A tyrosine, the only one in acid stress protein IbaG, sits on a helix in the site considered here, which also takes in a short stretch of strand and the adjoining loops. Our binder is a helical miniprotein of 94 residues. All structures and binding outcomes below come from computation, not experiment.

Target sequence: MQPNEVKALLESRIDGCQFHIQGEGCNFQVIAVGDAFEGLSPVKRQQLVYAALSDEIASGALHAISIKTFTPTQWQTAPENVQ

Starting binder: SNQILRLVRYFRRRIRRLSRRQKRRVVRTLRRFIRELQAEEPTRANRAMIELFRGEIVLVREGDARAVMRAARKADVKTALSALQIFHAIIESA

This is the structural model for those sequences.
């Protein structure tokens, strides 16, 4: 699957989150920003996002991807937040 | 499934490129995740995730995939893949 297809799927499946693609090629990174992460432990934040892609991962349509998660407050000062 | 085996093979290769310090960081994070799951309701899914993370620790420390493969065979496929994808995120952040 292409990075923009993954972004579109996540946007359609998780309300109230913004998604950004970082990096190139088959090892791109997804950045998720949303209030849904407030109060969640790091493992729960990861589980929330990966659960939304579980069908595509199981089918093999999606390879290994890396996801970073931020609350909107954390995002404001994140070095990944350019522009 | 083929996807599980392909990911585990990828991780065996990737781990060789980690420094000792990076490996320690990965193991510390996996241990923290195990503690977080142990503090929650002991559901079947949480138990399966714990066993998968334990297998990933052995894979990082010893290069031995047998424990993670045993845990993956016992878990449902989506749980196994979730644990392996989280492991990928931990490795890339090390």
């Amino acid at each position: 699957m292409q990075p923009n297809e993954v972004k579109a799927l996540l946007e359609s499946r998780i309300d109230g989150c913004q998604f950004h693609i970082q990096g190139e090629g088959c090892n791109f990174q997804v950045i998720a920003v949303g209030d849904a992460f407030e109060g969640l432990s790091p493992v729960k934040r990861q589980q929330l996002v990966y659960a939304a892609l579980s069908d595509e991962i199981a089918s093999g349509a999606l390879h290994a991807i890396s996801i970073k998660t931020f609350t909107p407050t954390q995002w404001q000062t994140a070095p990944e937040n350019v522009q | 499934s083929n996807q599980i085996l392909r990911l585990v093979r990828y991780f065996r290769r990737r781990i060789r490129r980690l420094s000792r310090r990076q490996k320690r960081r990965v193991v510390r994070t996996l241990r923290r995740f195990i503690r977080e799951l142990q503090a929650e309701e002991p559901t079947r899914a949480n138990r399966a995730m714990i066993e998968l993370f334990r297998g990933e620790i052995v894979l990082v420390r010893e290069g031995d995939a047998r424990a993670v493969m045993r845990a993956a065979r016992k878990a449902d496929v989506k749980t196994a893949l979730s644990a392996l994808q989280i492991f990928h995120a931990i490795i890339e952040s090390a």

At the start, binder helix 5 lies across that tyrosine, Tyr50, reaching the target's Asp55 at one end and Ser66 at the other. Binder Phe33 and Phe53 meet target Val43, and binder Leu7 rests on target Ala64. Each round mutates the current lead, the best binder so far, and is judged against it.

## Round 1: E36K

The predicted interface for E36K is far worse than that of the starting design. Glu36, on binder helix 2, only brushes target Ser41, Pro42 and Val43, yet with lysine there is no reliable model of the complex. The new positive charge may be repelled by target Lys44 nearby.

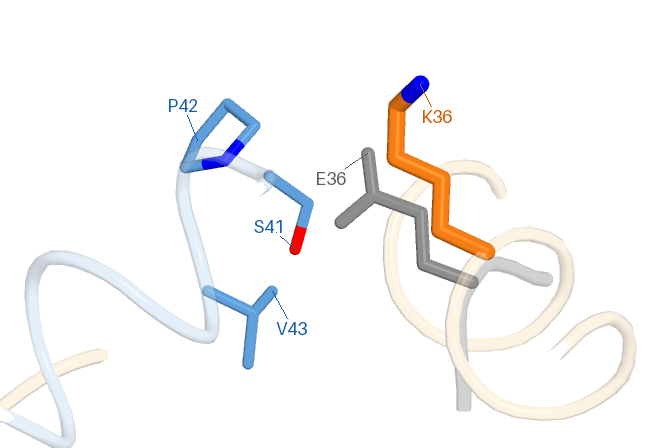
E36K beside target Ser41, Pro42 and Val43, with the old side chain gray, the new one orange and target residues blue. Only one of the repeated predictions is pictured each time, with dashes for its possible hydrogen bonds; the description keeps to bonds found in a majority of the models.

## Round 2: L7R+E40I+F53Y

With L7R+E40I+F53Y, binding is expected to fall sharply. Arginine brings charge to the nonpolar contact with target Ala64, isoleucine removes a binder loop's salt bridge to target Lys44, and tyrosine adds a hydroxyl near target Val43. No dependable binding mode emerges, and any of the three could be responsible.

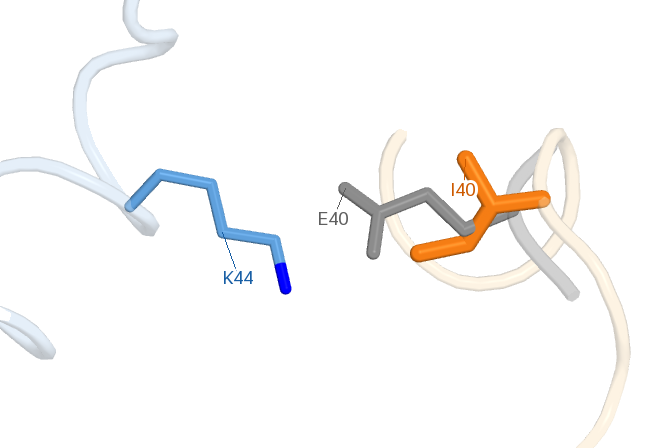
E40I near target Lys44, with the variant laid onto the earlier design's pose.

## Round 3: E36L+M49T+K78Y

For this binder, E36L+M49T+K78Y is predicted to be roughly neutral. On helix 5, Tyr78 keeps lysine's contact with target Ser54 and replaces the salt bridge to target Asp55 with a hydrogen bond. Binder positions 36 and 49 stay at the fringe, the latter near target Gln47. The current lead is unchanged.

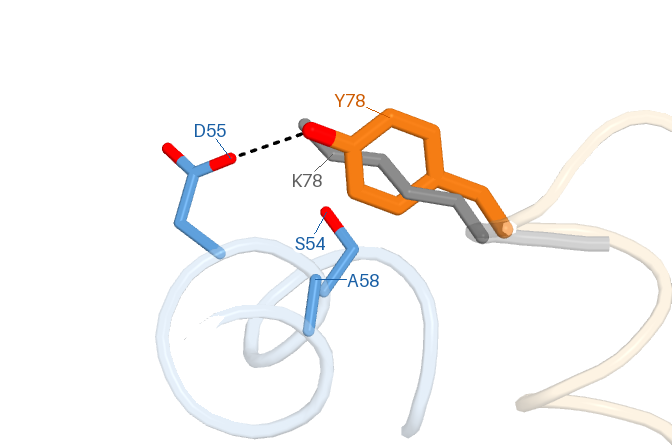
K78Y with target Ser54, Asp55 and Ala58.

## Round 4: R6I+K78D+Q85K

R6I+K78D+Q85K versus the current lead: a large predicted advantage to the lead. Binder Arg6 only grazes target Gly60, but K78D points an acid toward target Asp55, and Q85K replaces an amide that lies against target Tyr50 and bonds to the Ile65 backbone. The variant cannot be placed with confidence, and both helix 5 mutations are plausible causes.

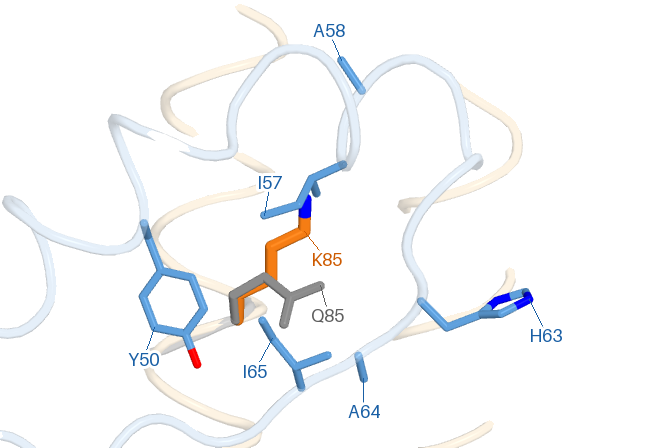
Q85K overlaid on the earlier pose, among target Tyr50, Ile57, His63 and Ile65.

## Round 5: F33V

The bottom line on F33V is much poorer predicted binding. Phe33, on binder helix 2, covers target Pro42 and Val43, whereas the valine variant finds no convincing placement. Valine is hydrophobic too, but probably too short to reach this patch.

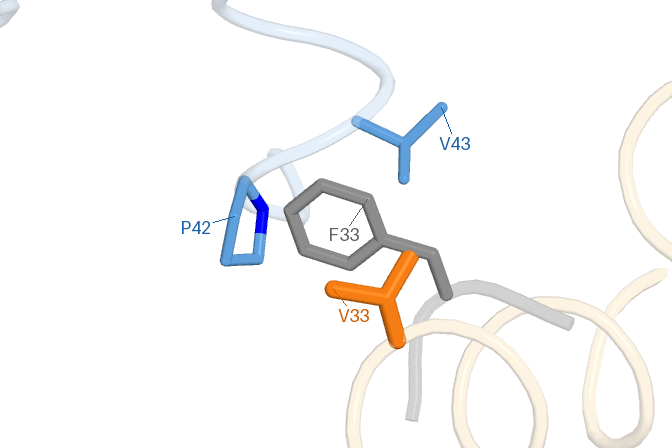
F33V opposite target Pro42 and Val43.

## Round 6: N46Y

We make the mutation N46Y, and the computed outcome is a steep decline. Asn46, on binder helix 3, is just within reach of target Lys44, and with tyrosine the bound arrangement becomes uncertain. The ring may crowd this edge, though so light a contact explains little.

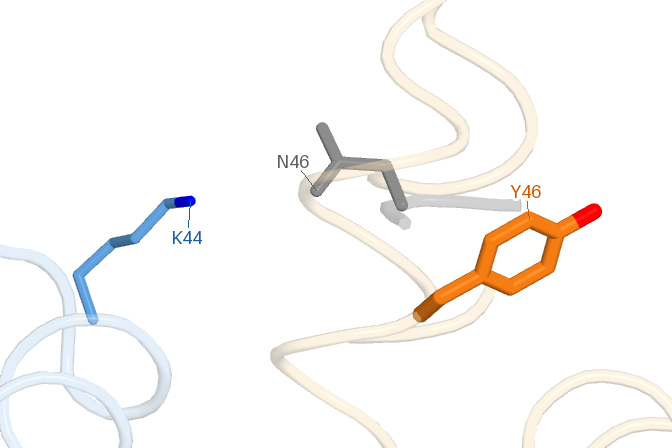
N46Y near target Lys44, with the variant superimposed on the earlier pose.

## Round 7: Q3M

The modelled interface for Q3M is worse than the current lead's. Gln3, on binder helix 1, skims target Ile57, Gly60, Leu62 and His63. Methionine gives up the polar amide and yields no trustworthy complex, for reasons these faint contacts leave unclear.

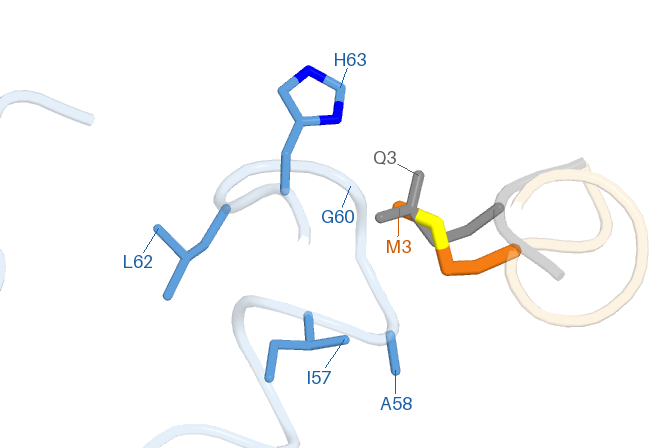
Q3M beside target Ile57, Gly60, Leu62 and His63.

## Round 8: A89T

With A89T, binding is expected to increase greatly. Ala89, on binder helix 5, hardly reaches the target. Threonine rests against target Ser66 and hydrogen-bonds to both Tyr50 and the Ile67 backbone. Its small polar side chain thus links the target's helix and strand, which probably accounts for the gain. This variant becomes the current lead.

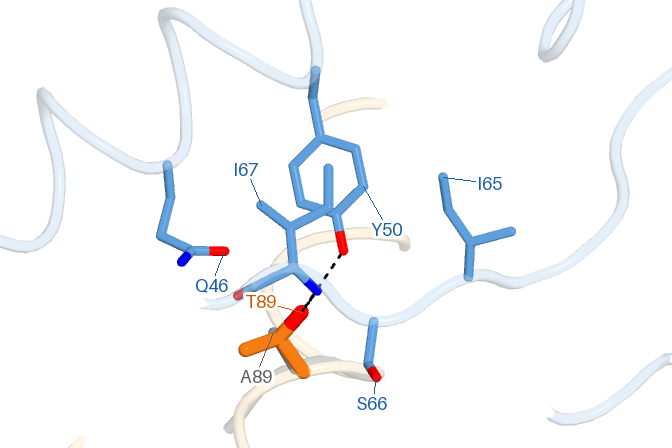
A89T among target Gln46, Tyr50, Ser66 and Ile67.

## Round 9: T89V

For this binder, T89V is predicted to hinder binding severely. Valine has nearly threonine's shape but cannot make its hydrogen bonds to target Tyr50 and Ile67, and no reliable pose remains. The comparison suggests that the hydroxyl matters more than the bulk.

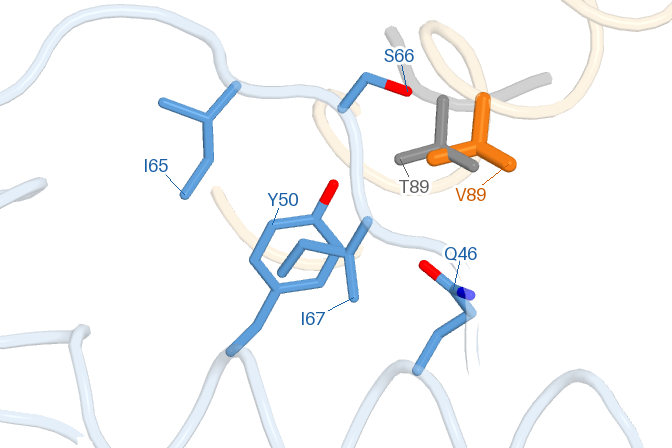
T89V with target Gln46, Tyr50, Ser66 and Ile67.

## Round 10: R6D

R6D versus the current lead: the predicted advantage goes to the lead. Neither side chain at this helix 1 position holds a steady contact, although binder Asn46 loses a hydrogen bond to target Lys44 elsewhere. Reversing the charge may act at a distance, but local contacts offer no explanation.

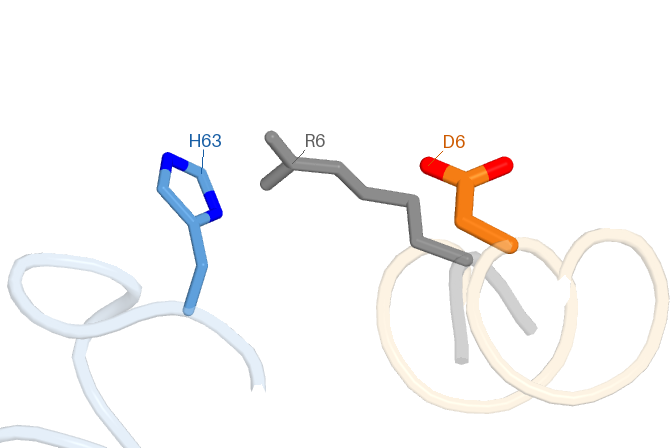
R6D and target His63.

## Round 11: H88N

The bottom line on H88N is improved predicted binding. In the current lead, His88 on helix 5 leans on target Ala64, Ile65 and Ser66. Asparagine keeps the Ala64 contact and hydrogen-bonds to the Ile65 backbone, so a compact amide seems to suit this stretch. Binder Thr89 also gains a bond to target Gln46, while binder Asn46 loses its bond to Lys44. H88N is carried forward with A89T.

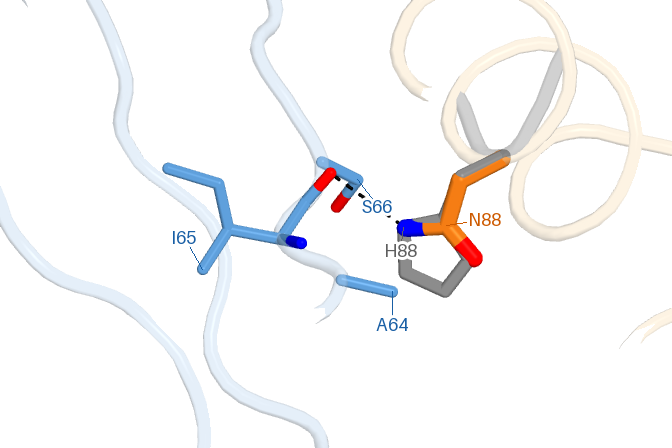
H88N alongside target Ala64, Ile65 and Ser66.

## Round 12: E36Q

We make the mutation E36Q, and computed binding is essentially unchanged. By now binder Glu36 sits against target Ser41, Pro42 and Val43 and hydrogen-bonds to the Val43 backbone. Glutamine does the same, so the negative charge appears dispensable. The current lead keeps glutamate.

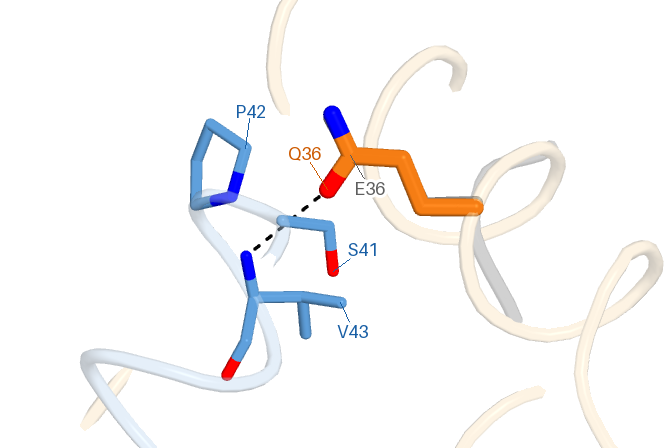
E36Q next to target Ser41, Pro42 and Val43.

## Round 13: T89I

The predicted interface for T89I is far worse than the current lead's. Isoleucine cannot replace the hydrogen bonds from binder Thr89 to target Gln46, Tyr50 and Ile67, and the complex is no longer well defined. As with valine, the missing hydroxyl is the likely cause.

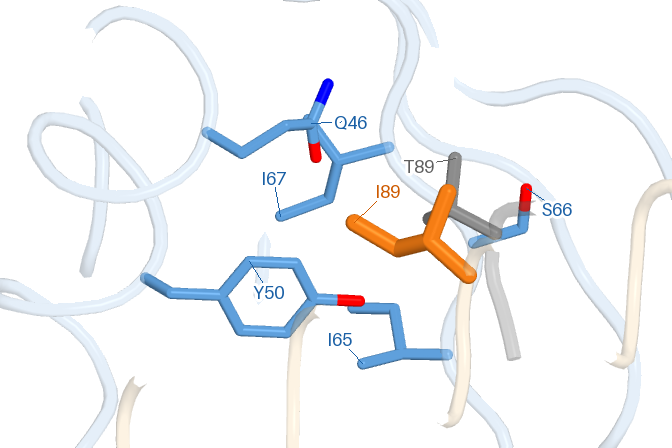
T89I among target Gln46, Tyr50, Ser66 and Ile67.

## Round 14: E36R

With E36R, binding is expected to drop steeply. Arginine loses the hold on target Val43 and only grazes Ser41 and Pro42. New hydrogen bonds from binder Glu40 and Asn46 to target Ser41 and Lys44 do not compensate. Together with E36K, this suggests that a long, positive side chain is unwelcome here.

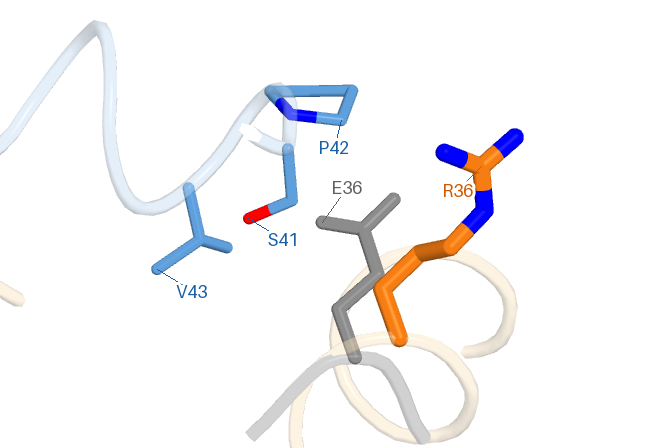
E36R beside target Ser41, Pro42 and Val43.

## Round 15: L81F+Q85M+E92V

For this binder, L81F+Q85M+E92V is predicted to hinder binding greatly. Along helix 5, Phe81 still meets target Ile57 and Ala58, and Val92 still meets target Ser66. Binder Met85 stays against target Tyr50 but lacks glutamine's bonds to the His63 and Ile65 backbone, and binder Glu36 lets go of target Val43. These losses may explain the result, though no single mutation is isolated.

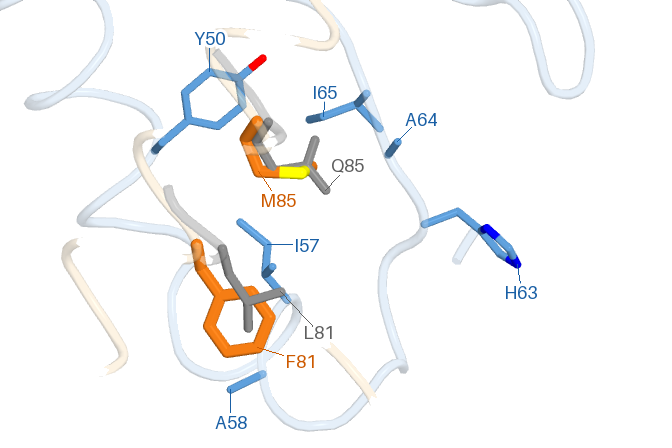
Q85M+L81F with target Tyr50, Ile57, Ala58, His63 and Ile65.

## Round 16: F53L

F53L versus the current lead: a wide predicted advantage to the lead. Phe53, on binder helix 3, presses on target Val43, while leucine makes no lasting contact. As at binder position 33, a smaller hydrophobic side chain seems unable to span the gap.

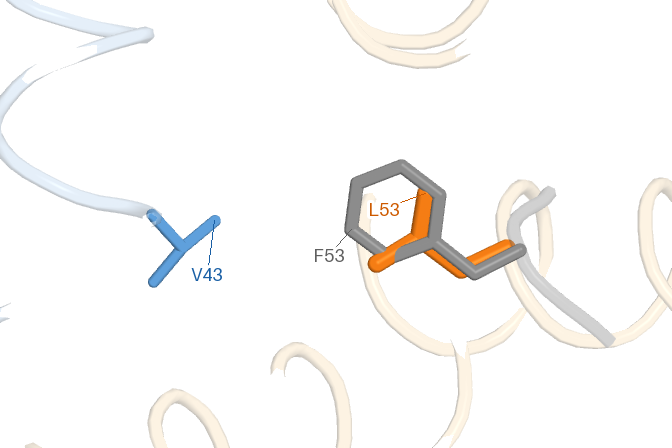
F53L opposite target Val43.

## Round 17: Q85Y

The bottom line on Q85Y is much weaker predicted binding. Tyrosine touches target Tyr50, Ile57, His63 and Ala64 and bonds to the Leu62 backbone, but gives up glutamine's bonds to the His63 and Ile65 backbone. Broader contact apparently cannot replace a well-placed amide, a reading that also fits the lysine and methionine variants.

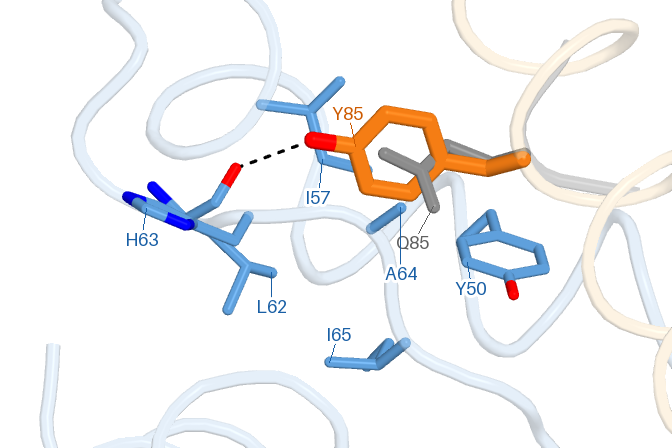
Q85Y among target Tyr50, Ile57, Leu62, His63, Ala64 and Ile65.

## Round 18: F11L+E36Q+E40D

We make the mutations F11L+E36Q+E40D, and the computed outcome is an improvement. In the current lead, loop residue Glu40 merely rests against target Lys44, whereas the shorter aspartate forms a salt bridge. Binder Gln36 preserves glutamate's contacts, and position 11 on helix 1 has no steady contact either way. Elsewhere, binder Tyr10 gains contact with target His63, while binder Asn88 leaves target Ala64 and binder Thr89 loses its bond to target Gln46. The salt bridge is a plausible contributor, but only E36Q has been tested alone. All three mutations are kept.

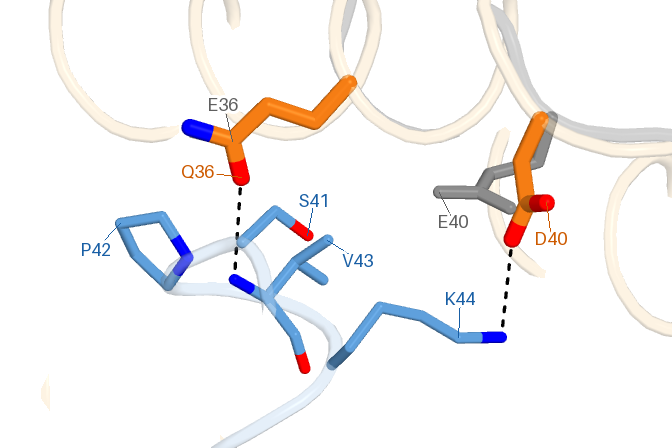
E36Q+E40D with target Ser41, Pro42, Val43 and Lys44.

## The resulting design

The best design overall carries F11L+E36Q+E40D+H88N+A89T and is predicted to bind far better than the start, with a confidently modelled interface.

Final binder: SNQILRLVRYLRRRIRRLSRRQKRRVVRTLRRFIRQLQADEPTRANRAMIELFRGEIVLVREGDARAVMRAARKADVKTALSALQIFNTIIESA

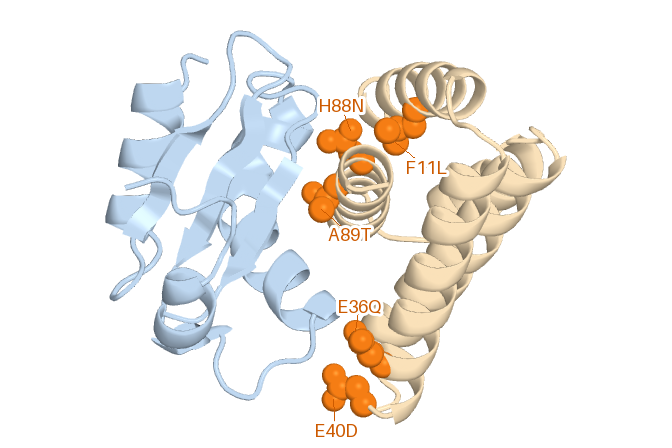
The whole final complex, with the target pale blue, the binder pale orange and side chains that differ from the start as orange spheres.

The predictions favor a binder whose helix 5 offers precisely placed polar groups: threonine at 89 for target Tyr50 and the Ile67 backbone, glutamine at 85 for the target's His63 and Ile65 backbone, and asparagine at 88 for the Ile65 backbone. Around target Pro42 and Val43, they favor phenylalanines at binder positions 33 and 53, with glutamine or glutamate at 36. Less certainly, they favor aspartate at binder position 40, facing target Lys44.

They argue against positive charge at binder position 36, smaller side chains at 33 or 53, a bulky ring at 46, methionine at 3 and aspartate at 6. They also warn against trading the amide at 85 or the hydroxyl at 89 for more hydrophobic bulk.